# Mutating a minibinder against protein-ribulosamine 3-kinase

Target, protein-ribulosamine 3-kinase: MEQLLRAQLHTKTLRAFGSSGGGCISEGYAYYTDTGPVFVKVNRRAQARQMFEGEMASLEALRNTGLVRVPKPMKVIDLPGGGAVFVMEHLKMKSLGRLWGGGC

Starting minibinder: LYYLKIILKQGKDIYVTLEVVDEDGNVLKSKEVKLPSKNNGISDMQAGIDEDGNPVLNPDIVPRDPNKPYSYKEGEVLVPIPDAQ

Every structure and binding effect here is computed rather than measured.

## Leucine 4 to valine, glycine 41 to proline, isoleucine 42 to valine, asparagine 58 to glutamine

Does predicted binding rise over the baseline, initially the starting minibinder?

Result: No, it stays about flat. Binder Gln58 gains a hydrogen bond to target Leu91's backbone, but the shorter Val4 only grazes target Leu67 and Val68. Gains and losses may cancel, and the baseline stays.

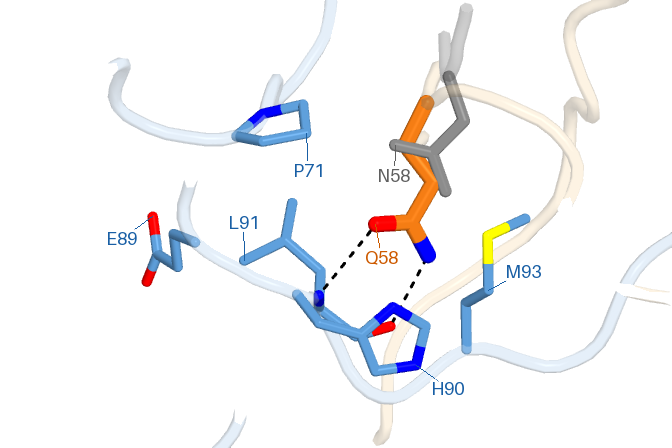
Asparagine 58 to glutamine near target Pro71, Leu91 and Met93, with the old side chain gray, the new orange and the target blue. These views use one predicted model apiece and draw its polar contacts as dashes; the discussion ignores those that don't recur across predictions.

## Glycine 41 to glutamate, aspartate 44 to alanine, isoleucine 49 to glutamate, isoleucine 61 to phenylalanine

Should this mutant be considered a gain in binding?

Result: No, it is predicted neutral and is dropped. The binder shifts, and its Glu41 and Glu49 form salt bridges with target Lys41 and Lys94. Repulsion between binder Glu41 and target Glu55 may offset these.

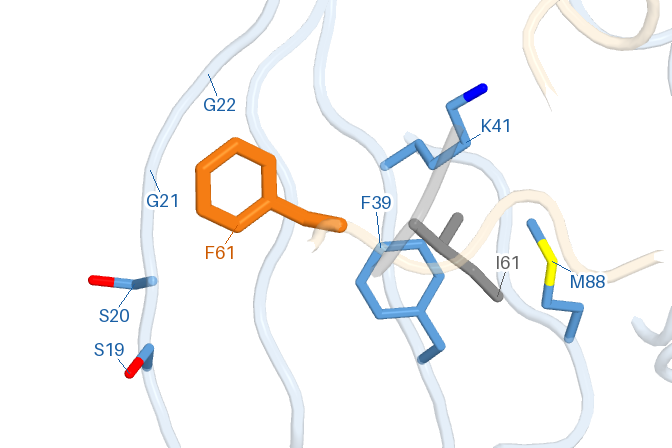
Isoleucine 61 to phenylalanine near target Gly21, Gly22 and Phe39.

## Lysine 29 to glutamine, proline 55 to leucine, tyrosine 72 to phenylalanine

Keep or toss, binding-wise?

Result: Toss; predicted binding worsens. Binder Leu55 keeps its backbone bond to target Arg69 and reaches Val68. However, binder Leu4 and Val16 lose touch with target Leu67 and Leu62, respectively, perhaps because a rigid proline helped position the binder.

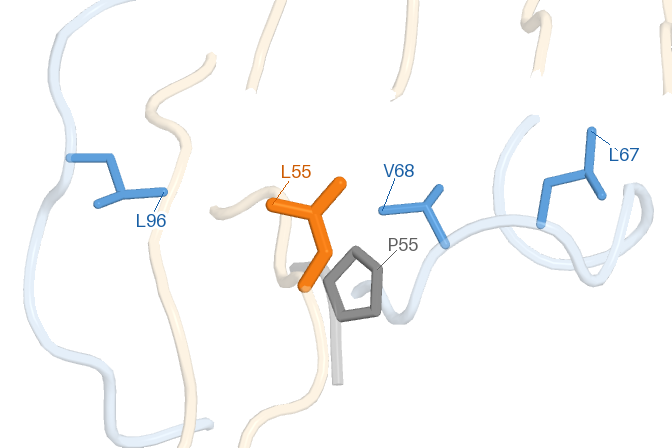
Proline 55 to leucine near target Leu67 and Val68.

## Leucine 4 to lysine, glutamine 10 to arginine, valine 16 to threonine

Does this mutant hold the target more tightly?

Result: Seemingly not; its modelled grip loosens sharply, so it is discarded. The binder shifts, Lys4 abandons target Leu67 and Val68, and binder position 16 leaves target Leu62 for Trp100. Polar replacements probably suit this hydrophobic patch poorly.

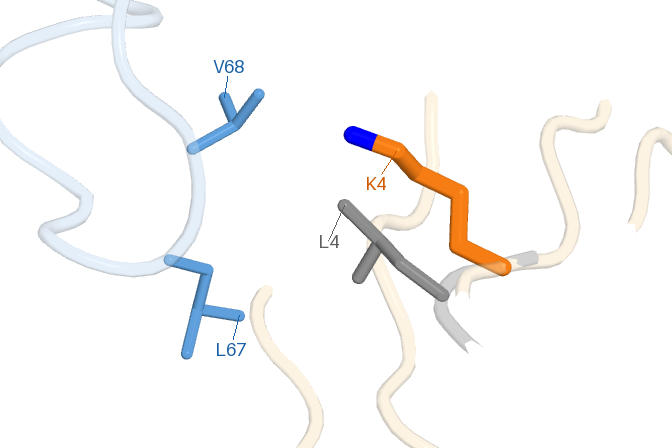
Leucine 4 to lysine near target Leu67 and Val68.

## Leucine 8 to phenylalanine, glutamine 10 to arginine, valine 62 to phenylalanine

Is binding tightened or loosened?

Result: Seemingly neither in the prediction, and the baseline stands. Binder Phe8 and Arg10 reach target Trp100, and binder Phe62 meets target Ser20, without net benefit. Arg10's presence here suggests that the previous loss came from positions 4 or 16.

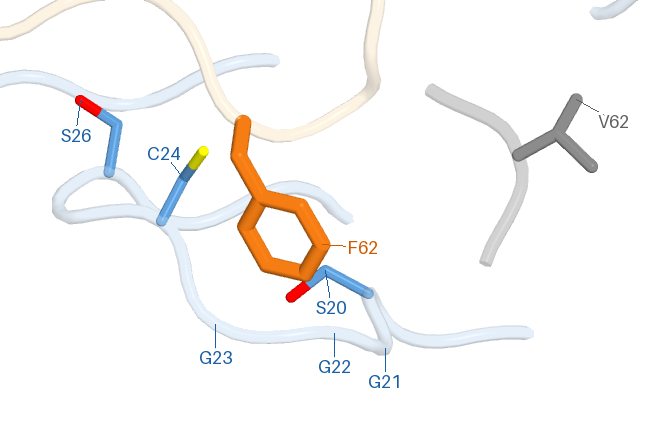
Valine 62 to phenylalanine near target Ser20, with the old binder laid onto the new pose.

## Methionine 45 to tyrosine, glutamate 51 to alanine, valine 56 to tyrosine, aspartate 60 to serine

If made, would this mutant lose grip?

Result: Yes, its grip is expected to loosen, so it is set aside. Both tyrosines add contacts, but binder Ala51 cannot keep the salt bridge to target Lys92. That loss, or crowding by the rings, may be responsible.

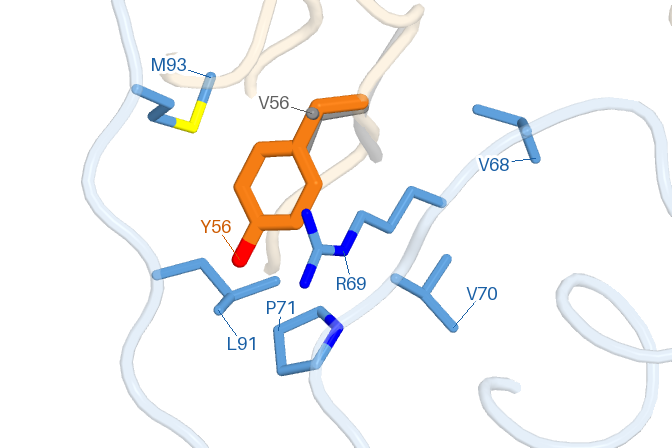
Valine 56 to tyrosine near target Arg69, Pro71 and Met93.

## Proline 59 to aspartate, proline 69 to asparagine

Does binding rise with these mutations?

Result: No, the prediction stays flat and the baseline remains. Binder Asp59 gains a backbone hydrogen bond to target Lys41, but gives up proline's contacts with target Leu59 and Pro71 and sits near the like-charged Glu55.

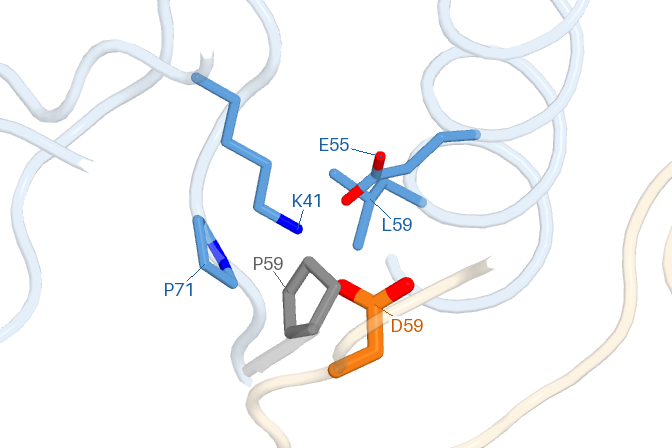
Proline 59 to aspartate near target Lys41, Glu55 and Leu59.

## Valine 16 to glutamate, leucine 35 to methionine, proline 55 to lysine, tyrosine 72 to phenylalanine

Does this count as a gain-of-binding mutant?

Result: No, it loses much of its predicted binding and is dropped. The binder shifts and its Glu16 scarcely reaches target Leu62. A charge beside that leucine is a plausible cause, though binder Pro55 is also gone again.

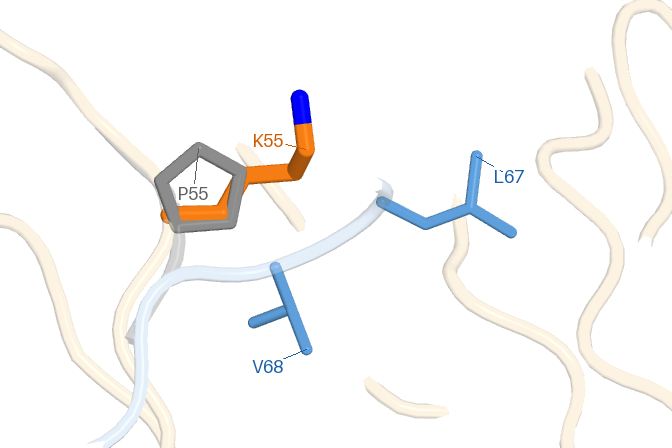
Proline 55 to lysine near target Leu67 and Val68.

## Glutamine 46 to arginine, glycine 75 to serine

For binding, keep or toss?

Result: Keep; predicted binding improves, making this the baseline. Binder Ser75 rests against target Leu99, which glycine hardly reached. Binder Arg46 loses a hydrogen bond to target Ser95 and lies beside the positive Arg98, so its own contacts do not explain the gain.

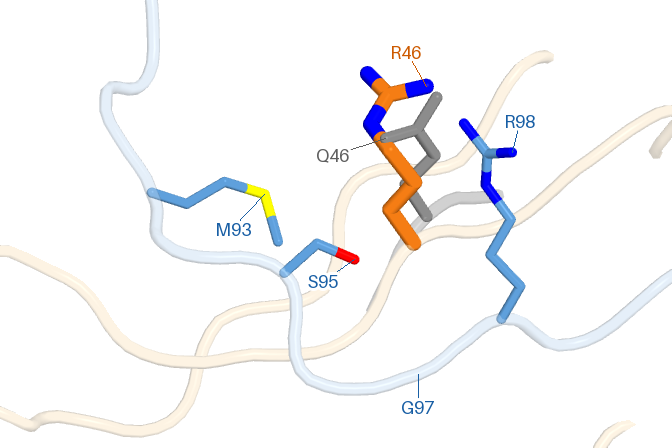
Glutamine 46 to arginine near target Ser95 and Arg98.

## Leucine 4 to arginine, valine 16 to asparagine, lysine 31 to tyrosine

Does this mutant hold on more tightly?

Result: Seemingly not; predicted binding falls steeply, and the baseline stays. No reliable placement emerges, so the new contacts are unknown. Binder Leu4 and Val16 have again lost their hydrophobic character, a likely cause.

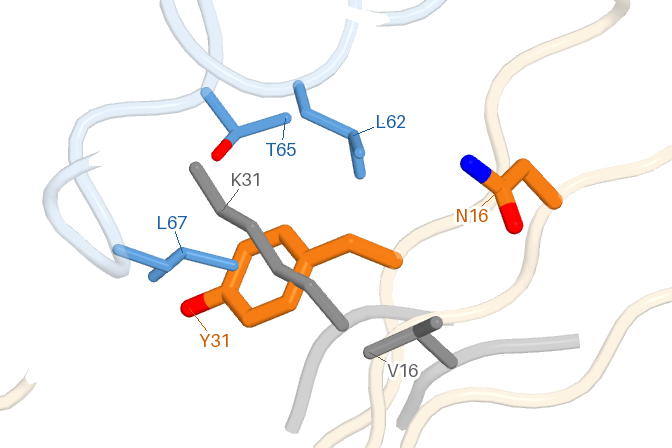
Lysine 31 to tyrosine and valine 16 to asparagine, with target Leu62, Thr65 and Leu67.

## Tyrosine 2 to lysine, asparagine 40 to phenylalanine, isoleucine 49 to glutamate

Do these mutations tighten or loosen binding?

Result: They tighten it, by the look of the prediction, and all carry forward. Binder Phe40 trades a hydrogen bond for contact spanning target Gln50 and Met51, a helical surface that may suit its ring. Binder Glu49 keeps its backbone bond to target Lys94, while binder Lys2 makes no lasting contact.

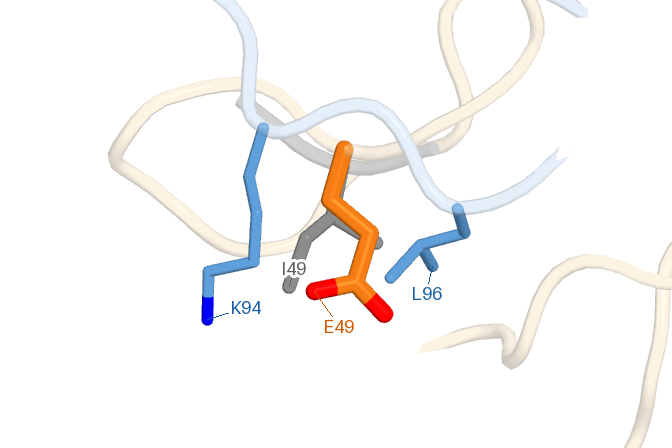
Isoleucine 49 to glutamate near target Lys94 and Leu96.

## Serine 37 to isoleucine, proline 59 to phenylalanine, isoleucine 61 to leucine, valine 62 to glutamine

Would this mutant lose its grip?

Result: No, its grip is predicted to tighten, and it becomes the baseline. Binder Phe59 extends beyond target Leu59 to Glu55, Ser58 and Leu62. Binder Ile37 newly touches target Gly54, and binder Gln62 meets target Ile25. Fuller coverage of the helix probably helps, though no mutation is isolated.

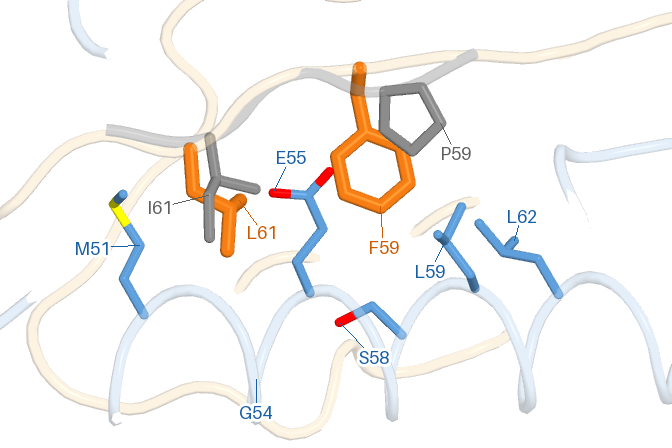
Proline 59 to phenylalanine and isoleucine 61 to leucine near target Met51, Glu55, Leu59 and Leu62.

## Leucine 8 to tyrosine, leucine 35 to lysine, isoleucine 42 to alanine, aspartate 50 to glutamate

Does binding rise in this mutant?

Result: No, the prediction falls sharply, so it is discarded. Binder Glu50 preserves the salt bridge to target Arg69, but hydrophobic cover disappears. Binder positions 8 and 42 release target Trp100, and binder position 35 leaves target Ser58 and Leu62.

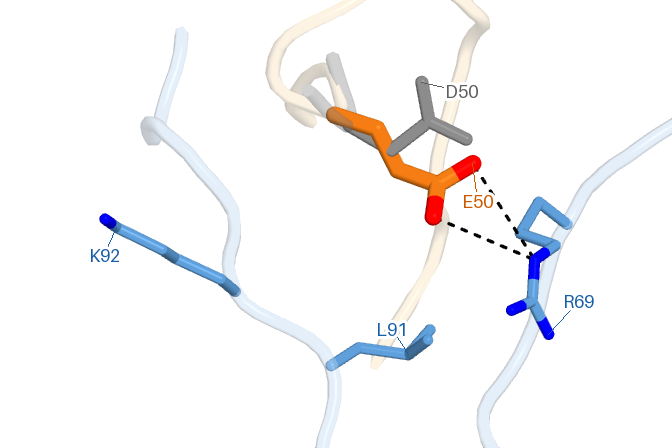
Aspartate 50 to glutamate near target Arg69.

## Aspartate 44 to alanine, methionine 45 to isoleucine, glycine 48 to alanine

Should these mutations be considered a binding gain?

Result: No, the predicted loss is large, and the baseline holds. Binder Ala44 forfeits a salt bridge to target Arg98, while binder Ile6, Leu8 and position 45 all lose target Leu99. Ala44 appeared earlier in a neutral mutant, so Ile45 or Ala48 may matter more.

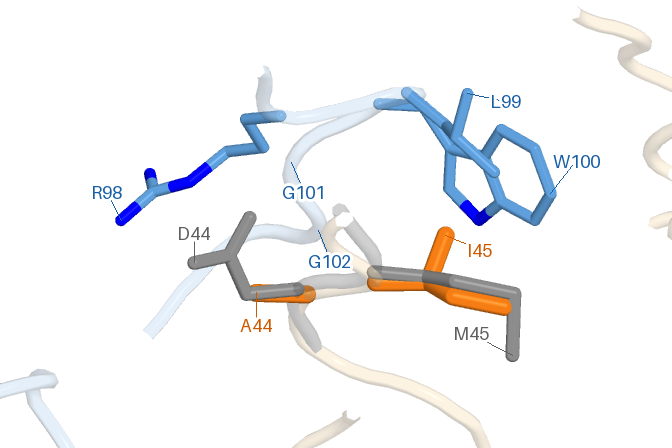
Methionine 45 to isoleucine and aspartate 44 to alanine near target Arg98, Leu99 and Trp100.

## Lysine 38 to leucine, isoleucine 42 to valine, leucine 61 to asparagine

Binding-wise, is this one to keep or toss?

Result: Toss; computed binding worsens. Binder Val42 retains only its backbone bond to target Trp100, Asn61 loses target Glu55, and binder Phe59 slips off target Leu62. Thinner packing is the likely cost.

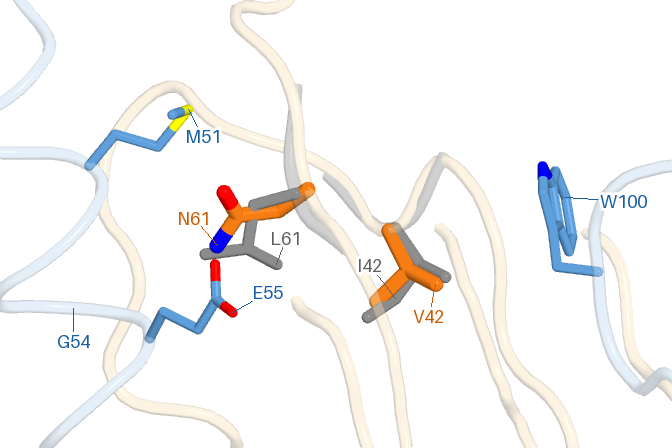
Leucine 61 to asparagine and isoleucine 42 to valine near target Met51, Glu55 and Trp100.

## Lysine 31 to valine, valine 56 to alanine, glutamate 76 to glutamine

Is this mutant's hold any tighter?

Result: Seemingly not; its predicted grip stays similar, so the baseline remains. Binder Val31 still touches target Thr65 and Leu67, suggesting that lysine's hydrogen bond is dispensable. Binder Ala56 loses target Leu91 but keeps Arg69 and Met93.

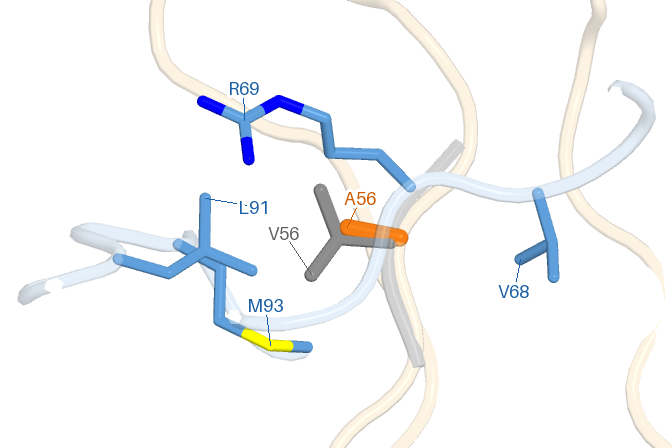
Valine 56 to alanine near target Arg69, Leu91 and Met93.

## Methionine 45 to isoleucine, leucine 57 to alanine, aspartate 60 to serine

Is binding tightened or loosened here?

Result: Greatly loosened in the prediction, so the mutant is dropped. Binder Ala57 cannot reach target Leu62, and binder Ser60 reduces a salt bridge with target Lys41 to a hydrogen bond. With Ile45 present, binder Ile6 and Leu8 again lose target Leu99.

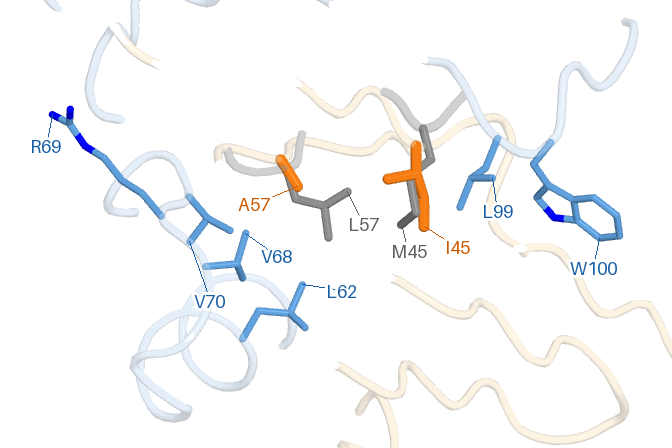
Leucine 57 to alanine and methionine 45 to isoleucine near target Leu62, Leu99 and Trp100.

## What does this target want from a binder?

The best design, predicted to bind far better than the start and with a confidently modelled interface, is: LKYLKIILKQGKDIYVTLEVVDEDGNVLKSKEVKLPIKNFGISDMRAGEDEDGNPVLNFDLQPRDPNKPYSYKESEVLVPIPDAQ

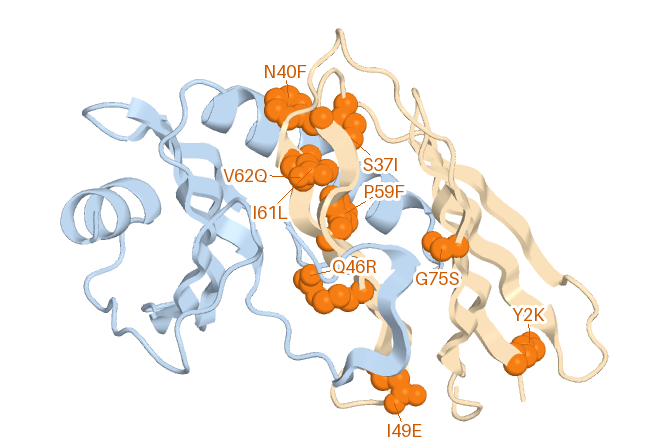
The final complex, target pale blue and binder pale orange, with side chains that differ from the start as orange spheres.

The predictions favor hydrophobic cover in two regions: binder Leu4, Val16, Leu35, Leu57 and Phe59 around target Leu62, Leu67 and Val68, and binder Ile6, Leu8, Ile42 and Met45 against target Leu99 and Trp100. Nonpolar Ile37, Phe40 and Leu61 extend that cover along the target helix, and Ser75 adds to it at Leu99.

They also favor keeping backbone pairing from binder positions 45, 47 and 49 to the target strand spanning Lys94 to Trp100, and from 55 and 57 to target Arg69. Acidic binder residues 44, 50 and 60 complement target Arg98, Arg69 and Lys41, although extra salt bridges do not guarantee a gain.

The predictions disfavor mutants that make binder position 4 or 16 polar, shrink 42 or 57 to alanine, or replace Leu35, Met45 or Pro55. Because mutations always come in groups, these individual roles remain inferences.